# A minibinder against a pyridoxamine 5'-phosphate oxidase domain

A tryptophan, set in a strand that ran on through serine and glycine to a second tryptophan, was the landmark of this site. The target was a pyridoxamine 5'-phosphate oxidase N-terminal domain-containing protein from Actinomycetes, and its partner was a minibinder of 66 residues. All structures and binding effects described here were computed rather than measured, and may be mistaken.

Target sequence: MARLATVGAGGRPHLVPVVFALTGDTVATAVDHKPKRSQRLRRLDNIRANPAVCLLVDGYDEDWDVLWWARADGTARVLPPADESAASAAYVRLLADKYAAQYADRPPTGPVVEIAVDRWSGWQATGTA

Starting binder: MSKGERLDMLMIQVLALAPAGDIKIPDAVFDIRKEPSSAEIEITGGSLEQIFAGLEQIRDEARAAQ

Structure prediction before any mutation:
């Protein structure tokens, strides 16, 4: 599970949880069937207005000596749903393969966000452990 | 293991093992910074394959120096 940051109107940050797949230099995530439709639409509108995005994954533990995170900073675009785009269909197949149990007979049917990654970052606590 | 999981693992291995520094291999730049209780890496440039190879090289060289 990752967190996708987009830039909203007036430069406001917007952050939602997403799942994703990595292929080549590209990260893909798809609009799924979650009940928060307005928040899903907002991130797409944000990307269309300002393509700068950030994707973060982290490992939280109560032992803070083992904390870590990884971040991709990149430029996103919104692709049509898989039934309207061969590129989106390929990304959906990657997502369904990565999350086979969750997507079994229910692949995502919404638009696809394609992220060209400009910078990868990683951080790790080193602690005294 | 997915490519994203491999990238995360390699970055964590490099952060645990490699000294601070700014390393270019071949088109990617790996900027490693260390603090008393944490470490951070930033990677710019290169294809993902070049980044994997660079991280593996940095990790392997750091292991050999121990």

Each candidate was made from the running best and compared with it. Substituted positions always belong to the binder.

## 1. Position 4

The first candidate carried aspartate in place of Gly4, in helix 1. The starting design had no reliable placement on the target, so the glycine's contacts were unknown.

The substitution was predicted to improve binding greatly and was carried forward. Asp4 lay against target Phe20 and Leu22 and formed a salt bridge with target Lys98. The charge pair probably helped to locate the helix, and replacing a flexible glycine may also have steadied it.

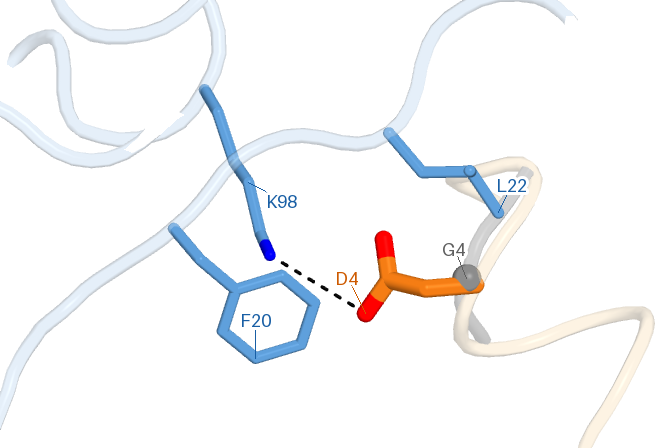
Aspartate (orange) in place of Gly4 (gray), with target Phe20, Leu22 and Lys98 in blue. Dashes in these pictures mark polar contacts in a single prediction; the text follows the consensus of the predictions, so the two can differ.

## 2. Position 15

Threonine was put in place of Leu15, a helix 1 residue that rested on target Trp123 and Gln124. The calculation strongly disfavored this candidate, and it was dropped. No dependable complex emerged. Threonine, being short, polar and poorly suited to helices, probably could not cover the tryptophan as leucine had.

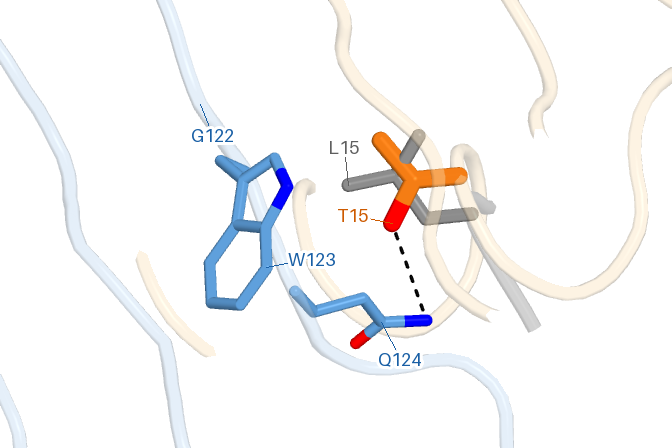
Threonine in place of Leu15, with target Gly122, Trp123 and Gln124.

## 3. Positions 2, 38 and 51

This candidate combined glutamine in place of Ser2 with threonine in place of both Ser38 and Ile51. Ser38, in strand 3, had lain against target Trp123. Ser2, in a loop, and Ile51, in helix 2, had only grazed target Lys98 and Trp120, respectively.

The set was predicted to be highly deleterious and was discarded. The binder's position became uncertain. Crowding beside Trp123 or poorer packing of helix 2 was conceivable, but no single substitution could be blamed.

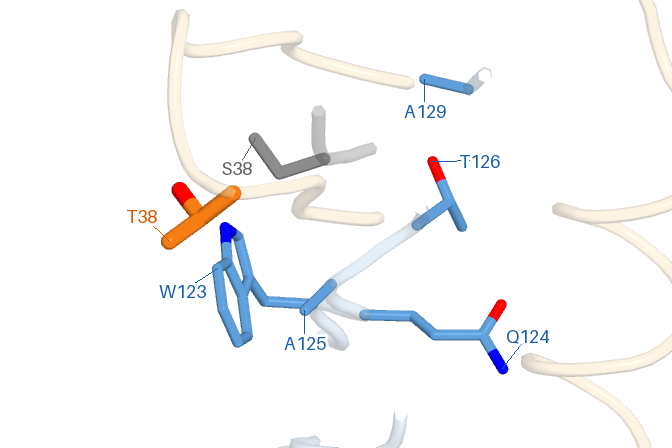
Threonine in place of Ser38, overlaid on the earlier pose, with target Trp123 to Thr126 and Ala129.

## 4. Position 3

Tryptophan was introduced in place of Lys3, which touched target Leu22 from helix 1. The change was computed to be very unfavorable, so lysine stayed. The model gave no trustworthy arrangement of the partners, perhaps because a rigid indole needed more room than this end of the helix allowed.

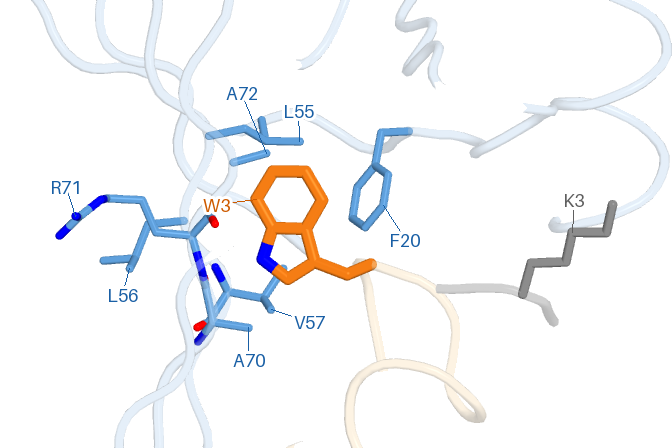
Tryptophan in place of Lys3, overlaid on the earlier pose, with target residues including Phe20, Val57 and Ala70.

## 5. Position 48

Valine stood in place of Leu48, a helix 2 residue that contacted target Leu22 and Gly24 and made a backbone hydrogen bond with target Asp25. It was predicted to impair binding severely and was not kept. No binding mode could be assigned with confidence. Both residues are hydrophobic, so leucine's longer reach or greater affinity for helical conformations probably mattered.

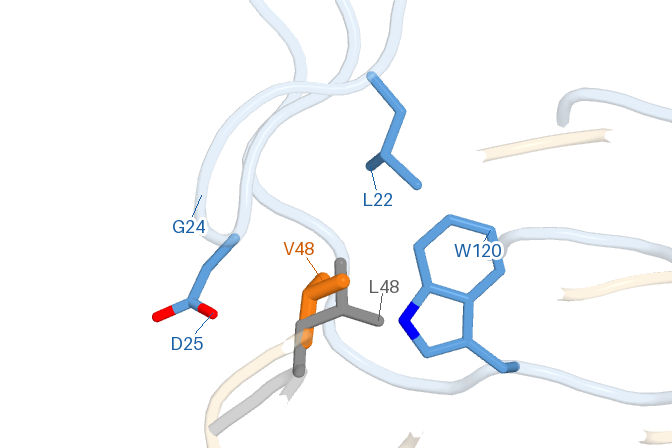
Valine in place of Leu48, with target Leu22, Gly24, Asp25 and Trp120.

## 6. Positions 35, 42 and 48

The substitutions were proline in place of Glu35, tyrosine in place of Glu42 and arginine in place of Leu48. Glu35, in strand 2, had no persistent target contact. Glu42, in strand 3, formed a salt bridge with target Arg119, and Leu48 met target Leu22, Gly24 and Asp25.

The combination was heavily disfavored by the calculation and set aside. It yielded no credible complex. Any of the three could have contributed: proline by disrupting a strand, tyrosine by removing a charge pair, or arginine by bringing charge to a nonpolar contact.

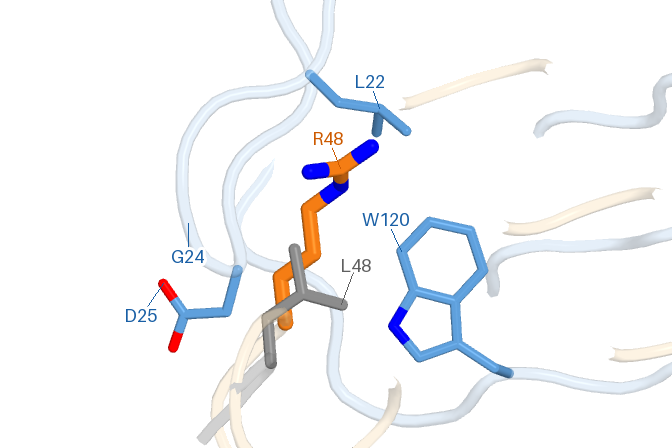
Arginine in place of Leu48, with target Leu22, Gly24, Asp25 and Trp120.

## 7. Position 41

Methionine was tried in place of Ile41, in strand 3, which lay over target Gly122 and was hydrogen-bonded to it backbone to backbone. Binding was predicted to be greatly impaired, and isoleucine remained. The binder could not be placed reliably. Isoleucine's β-branched side chain favors an extended backbone, and methionine may have supported the strand pairing less well.

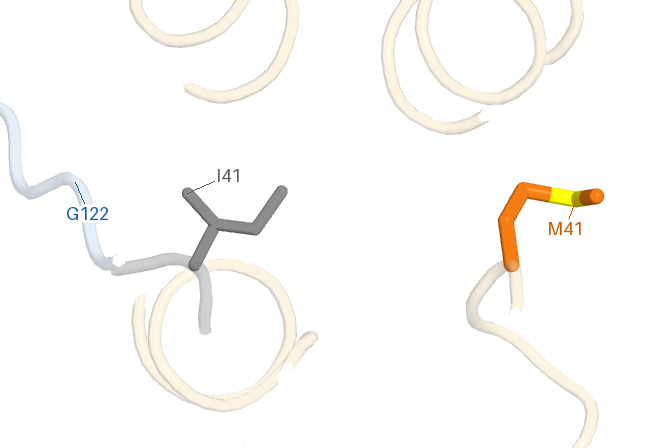
Methionine in place of Ile41, overlaid on the earlier pose, with target Gly122.

## 8. Position 40

This candidate had arginine in place of Glu40, a strand 3 residue in glancing contact with target Trp69, Gly122 and Trp123. The charge reversal was computed to be strongly unfavorable and was dropped. The binder adopted a different pose, with Arg40 against target Gly24. Glutamate's slight contacts did not explain so large an effect.

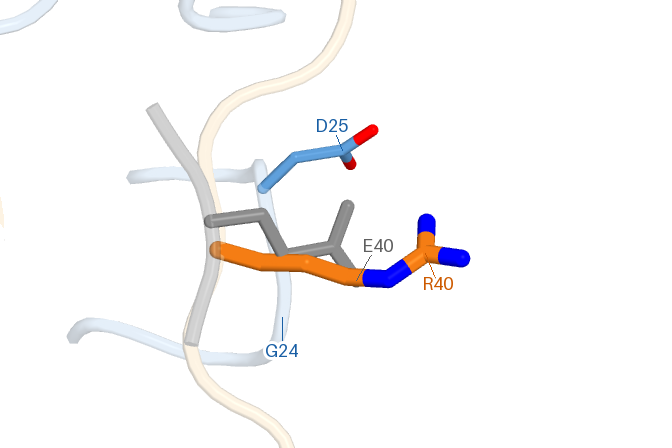
Arginine in place of Glu40, with the earlier binder overlaid on the new pose beside target Gly24 and Asp25.

## 9. Position 11

Tryptophan was put in place of Met11, which reached from helix 1 to target Ser121 and Gly122. It was predicted to be very deleterious, and methionine was retained. No well-defined complex resulted. A flexible chain could probably lie close to the target strand where a bulky ring could not.

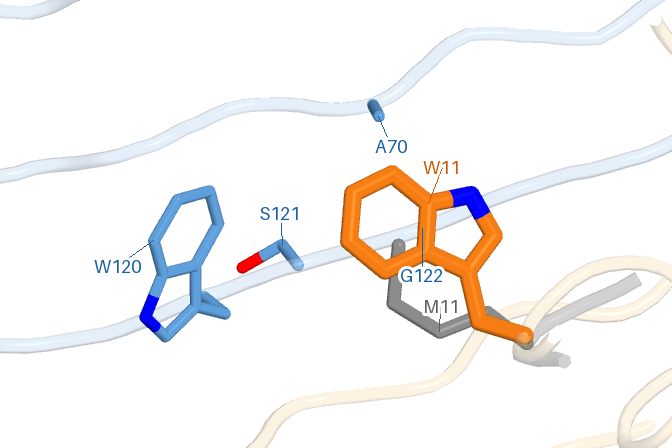
Tryptophan in place of Met11, with target Ala70, Trp120, Ser121 and Gly122.

## 10. Positions 12 and 15

Helix 1 received leucine in place of Ile12 and methionine in place of Leu15. Ile12 had touched target Trp68 and Gln124, and Leu15 target Trp123 and Gln124.

The pair was favored by the calculation and entered the running best. Both positions kept their partners, while Leu12 added a backbone hydrogen bond with target Gln124 and Met15 also reached target Gly122. The helix may have settled more closely against the strand, although the two contributions could not be separated.

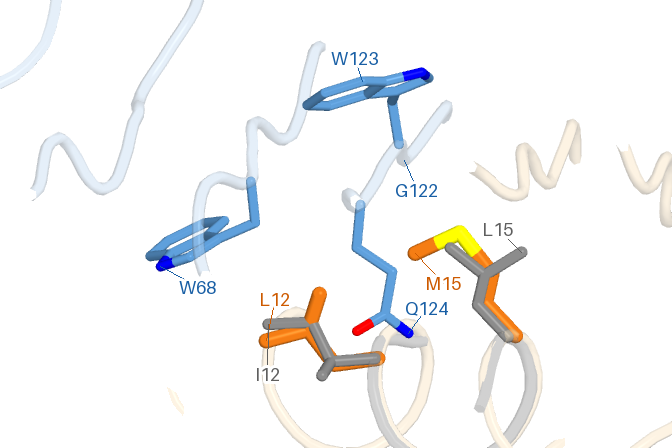
Leucine in place of Ile12 and methionine in place of Leu15, with target Trp68, Gly122, Trp123 and Gln124.

## 11. Positions 16 and 44

Threonine in place of Ala16 was combined with isoleucine in place of Thr44. Ala16, in helix 1, had brushed target Gln124, and Thr44, in strand 3, had leaned on target Arg119.

Together they were predicted to impair binding sharply, and neither was kept. The pose became indeterminate. A β-branched residue may have strained the helix, or a wholly nonpolar one may have suited the arginine's surroundings poorly.

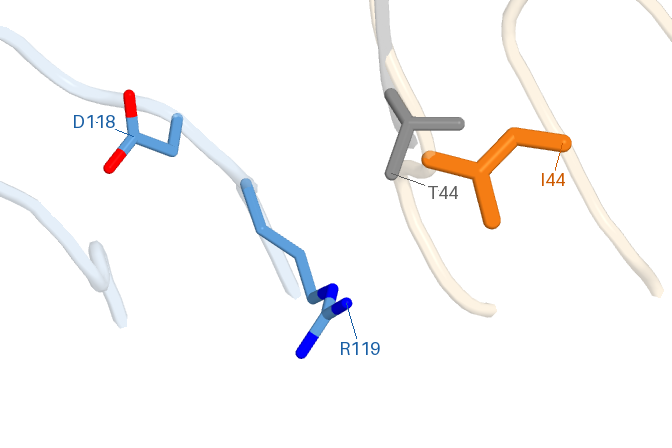
Isoleucine in place of Thr44, overlaid on the earlier pose, with target Asp118 and Arg119.

## 12. Positions 3, 37 and 42

This candidate carried aspartate in place of Lys3, arginine in place of Ser37 and aspartate in place of Glu42. Lys3 had touched target Leu22, the loop residue Ser37 had made backbone hydrogen bonds with target Thr126, and Glu42 had paired with target Arg119.

The set was predicted to be beneficial and was carried forward. All those contacts persisted. Arg37 additionally met target Ala129, while Asp42 packed against Arg119 and gained a hydrogen bond to target Ser121. The shorter acid may have fitted this stretch of strand better, but the gain could be assigned only to the group.

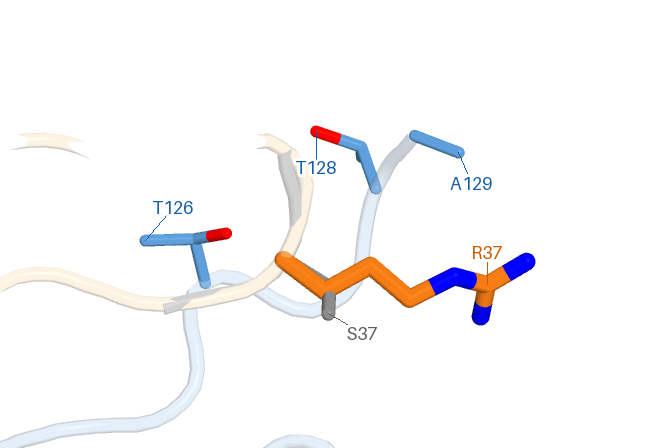
Arginine in place of Ser37, with target Thr126, Thr128 and Ala129.

## 13. Position 43

Valine was introduced in place of Ile43, a strand 3 residue that both packed against target Trp120 and paired with its backbone. The calculation strongly disfavored it, so isoleucine stayed.

The binder shifted, leaving Val43 without a lasting target contact. Binder Arg37 also lost target Ala129, and binder Leu48 lost its hydrogen bond with target Asp25. Since valine is also β-branched, isoleucine's extra carbon probably helped to seat the strand on the tryptophan.

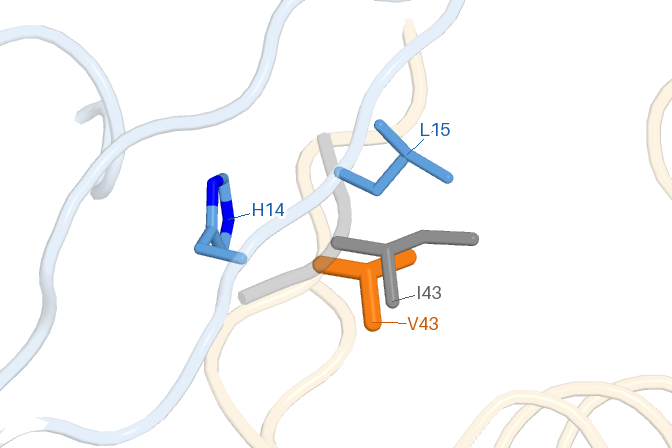
Valine in place of Ile43, with the earlier binder overlaid on the new pose beside target His14 and Leu15.

## 14. Position 41

Phenylalanine stood in place of Ile41, the backbone partner and packing neighbor of target Gly122. It was computed to be highly unfavorable and was discarded. As with methionine, no secure pose was found. Both replacements lacked β-branching and were longer than isoleucine, which suggested a need for a compact, strand-forming residue.

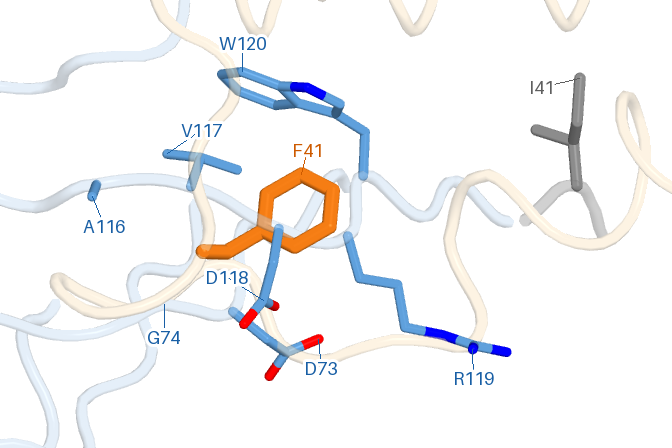
Phenylalanine in place of Ile41, overlaid on the earlier pose, with target Asp73, Gly74 and Ala116 to Trp120.

## 15. Positions 8 and 38

Histidine in place of Asp8 accompanied tyrosine in place of Ser38. Asp8, in helix 1, had rested on target Trp68. Ser38 had packed against and hydrogen-bonded to target Trp123, and made a backbone hydrogen bond with target Thr126.

The pair was predicted to be severely deleterious and was dropped. The complex was too uncertain to interpret. Tyrosine may have overfilled the space that serine occupied, though an effect of histidine could not be excluded.

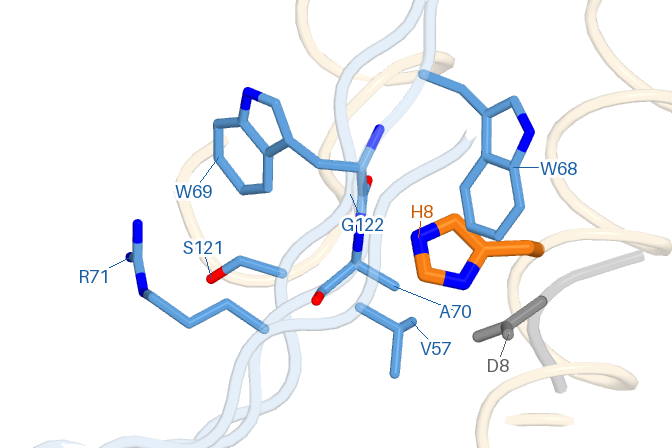
Histidine in place of Asp8, overlaid on the earlier pose, with target residues including Val57, Trp68 and Ala70.

## 16. Position 15

Arginine was tried in place of Met15, which spanned target Gly122, Trp123 and Gln124. It was predicted to impair binding greatly, and methionine remained. No reliable placement survived. Taken with the threonine result, this implied that the position needed nonpolar character as well as length.

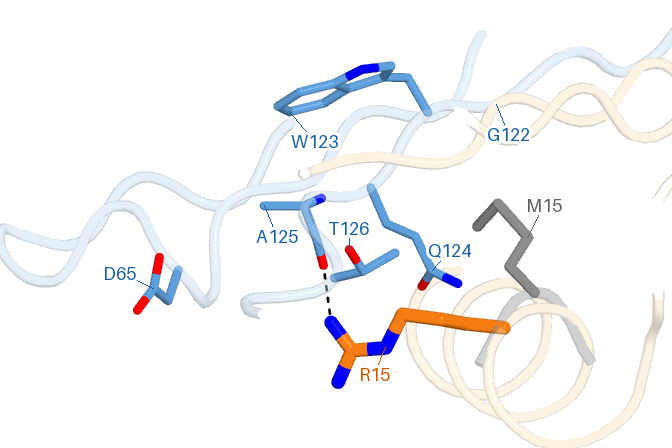
Arginine in place of Met15, with target Asp65 and Gly122 to Thr126.

## 17. Position 8

Isoleucine was put in place of Asp8, the helix 1 neighbor of target Trp68. The substitution was computed to be favorable and joined the running best. Ile8 contacted both Trp68 and Ala70 of the target, and binder Glu40 now packed against target Trp123. A hydrocarbon probably suited this nonpolar patch better than a carboxylate, which is costly to strip of water.

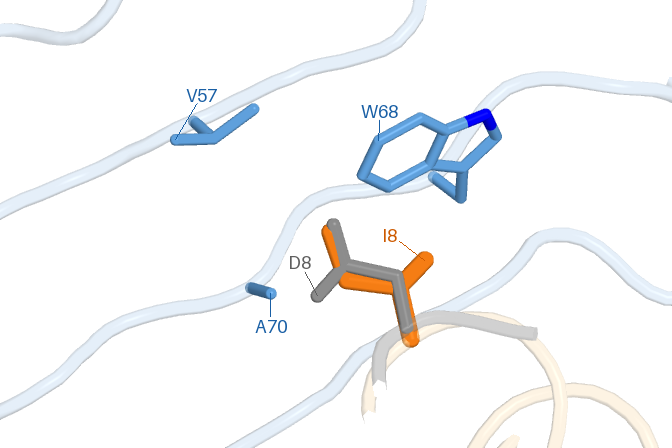
Isoleucine in place of Asp8, with target Val57, Trp68 and Ala70.

## 18. Position 37

Methionine stood in place of Arg37, which in the running best formed a salt bridge with target Asp65 and paired with the backbone of target Thr126. The change was predicted to be roughly neutral, and arginine was kept. Met37 preserved the backbone bond and touched target Gly127 and Thr128. The new packing may have offset the lost salt bridge, or the side chain may have mattered little.

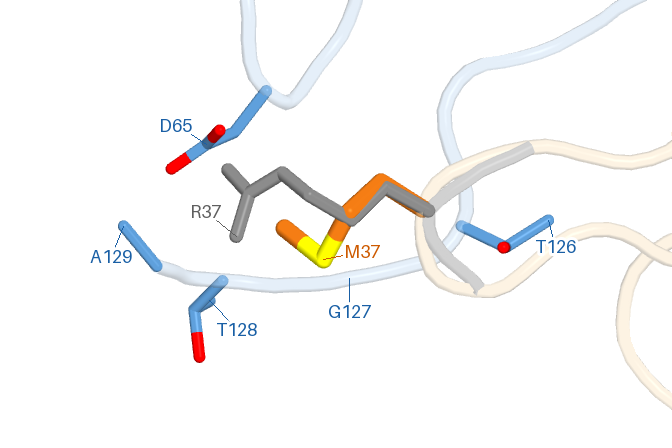
Methionine in place of Arg37, with target Asp65 and Thr126 to Ala129.

## What the predictions favored

The best design overall was candidate 17, predicted to bind far better than the start. It carried Asp3, Asp4, Ile8, Leu12, Met15, Arg37 and Asp42 as its substitutions.

Final binder: MSDDERLIMLMLQVMALAPAGDIKIPDAVFDIRKEPRSAEIDITGGSLEQIFAGLEQIRDEARAAQ

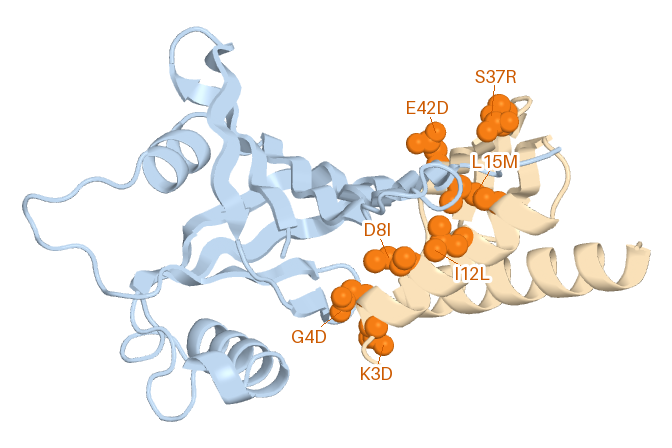
The whole final complex, with the target pale blue, the binder pale orange and side chains that differ from the start as orange spheres.

The predictions favored a binder that paired a strand with the target's and laid a helix alongside. Binder Arg37, Ala39, Ile41 and Ile43 made backbone hydrogen bonds with target Thr126, Gln124, Gly122 and Trp120, respectively. Isoleucine was preferred at 41 and 43, and glutamate over arginine at 40. A small serine at 38 and an aspartate at 42, facing target Arg119, were supported only by grouped substitutions. Position 37 accepted either arginine or methionine.

On helix 1, the calculation favored aspartate at 4, opposite target Lys98, followed by a nonpolar face. Leu7 met target Trp120, Ile8 and Leu12 covered target Trp68, and the flexible Met11 and Met15 lay along target Ser121 to Gln124. From helix 2, leucine at 48 met target Leu22 and Gly24.

The predictions argued against bulky aromatics at 3, 11 and 41, polar or charged residues at 15, and even the modest shortening of Ile43 or Leu48 to valine.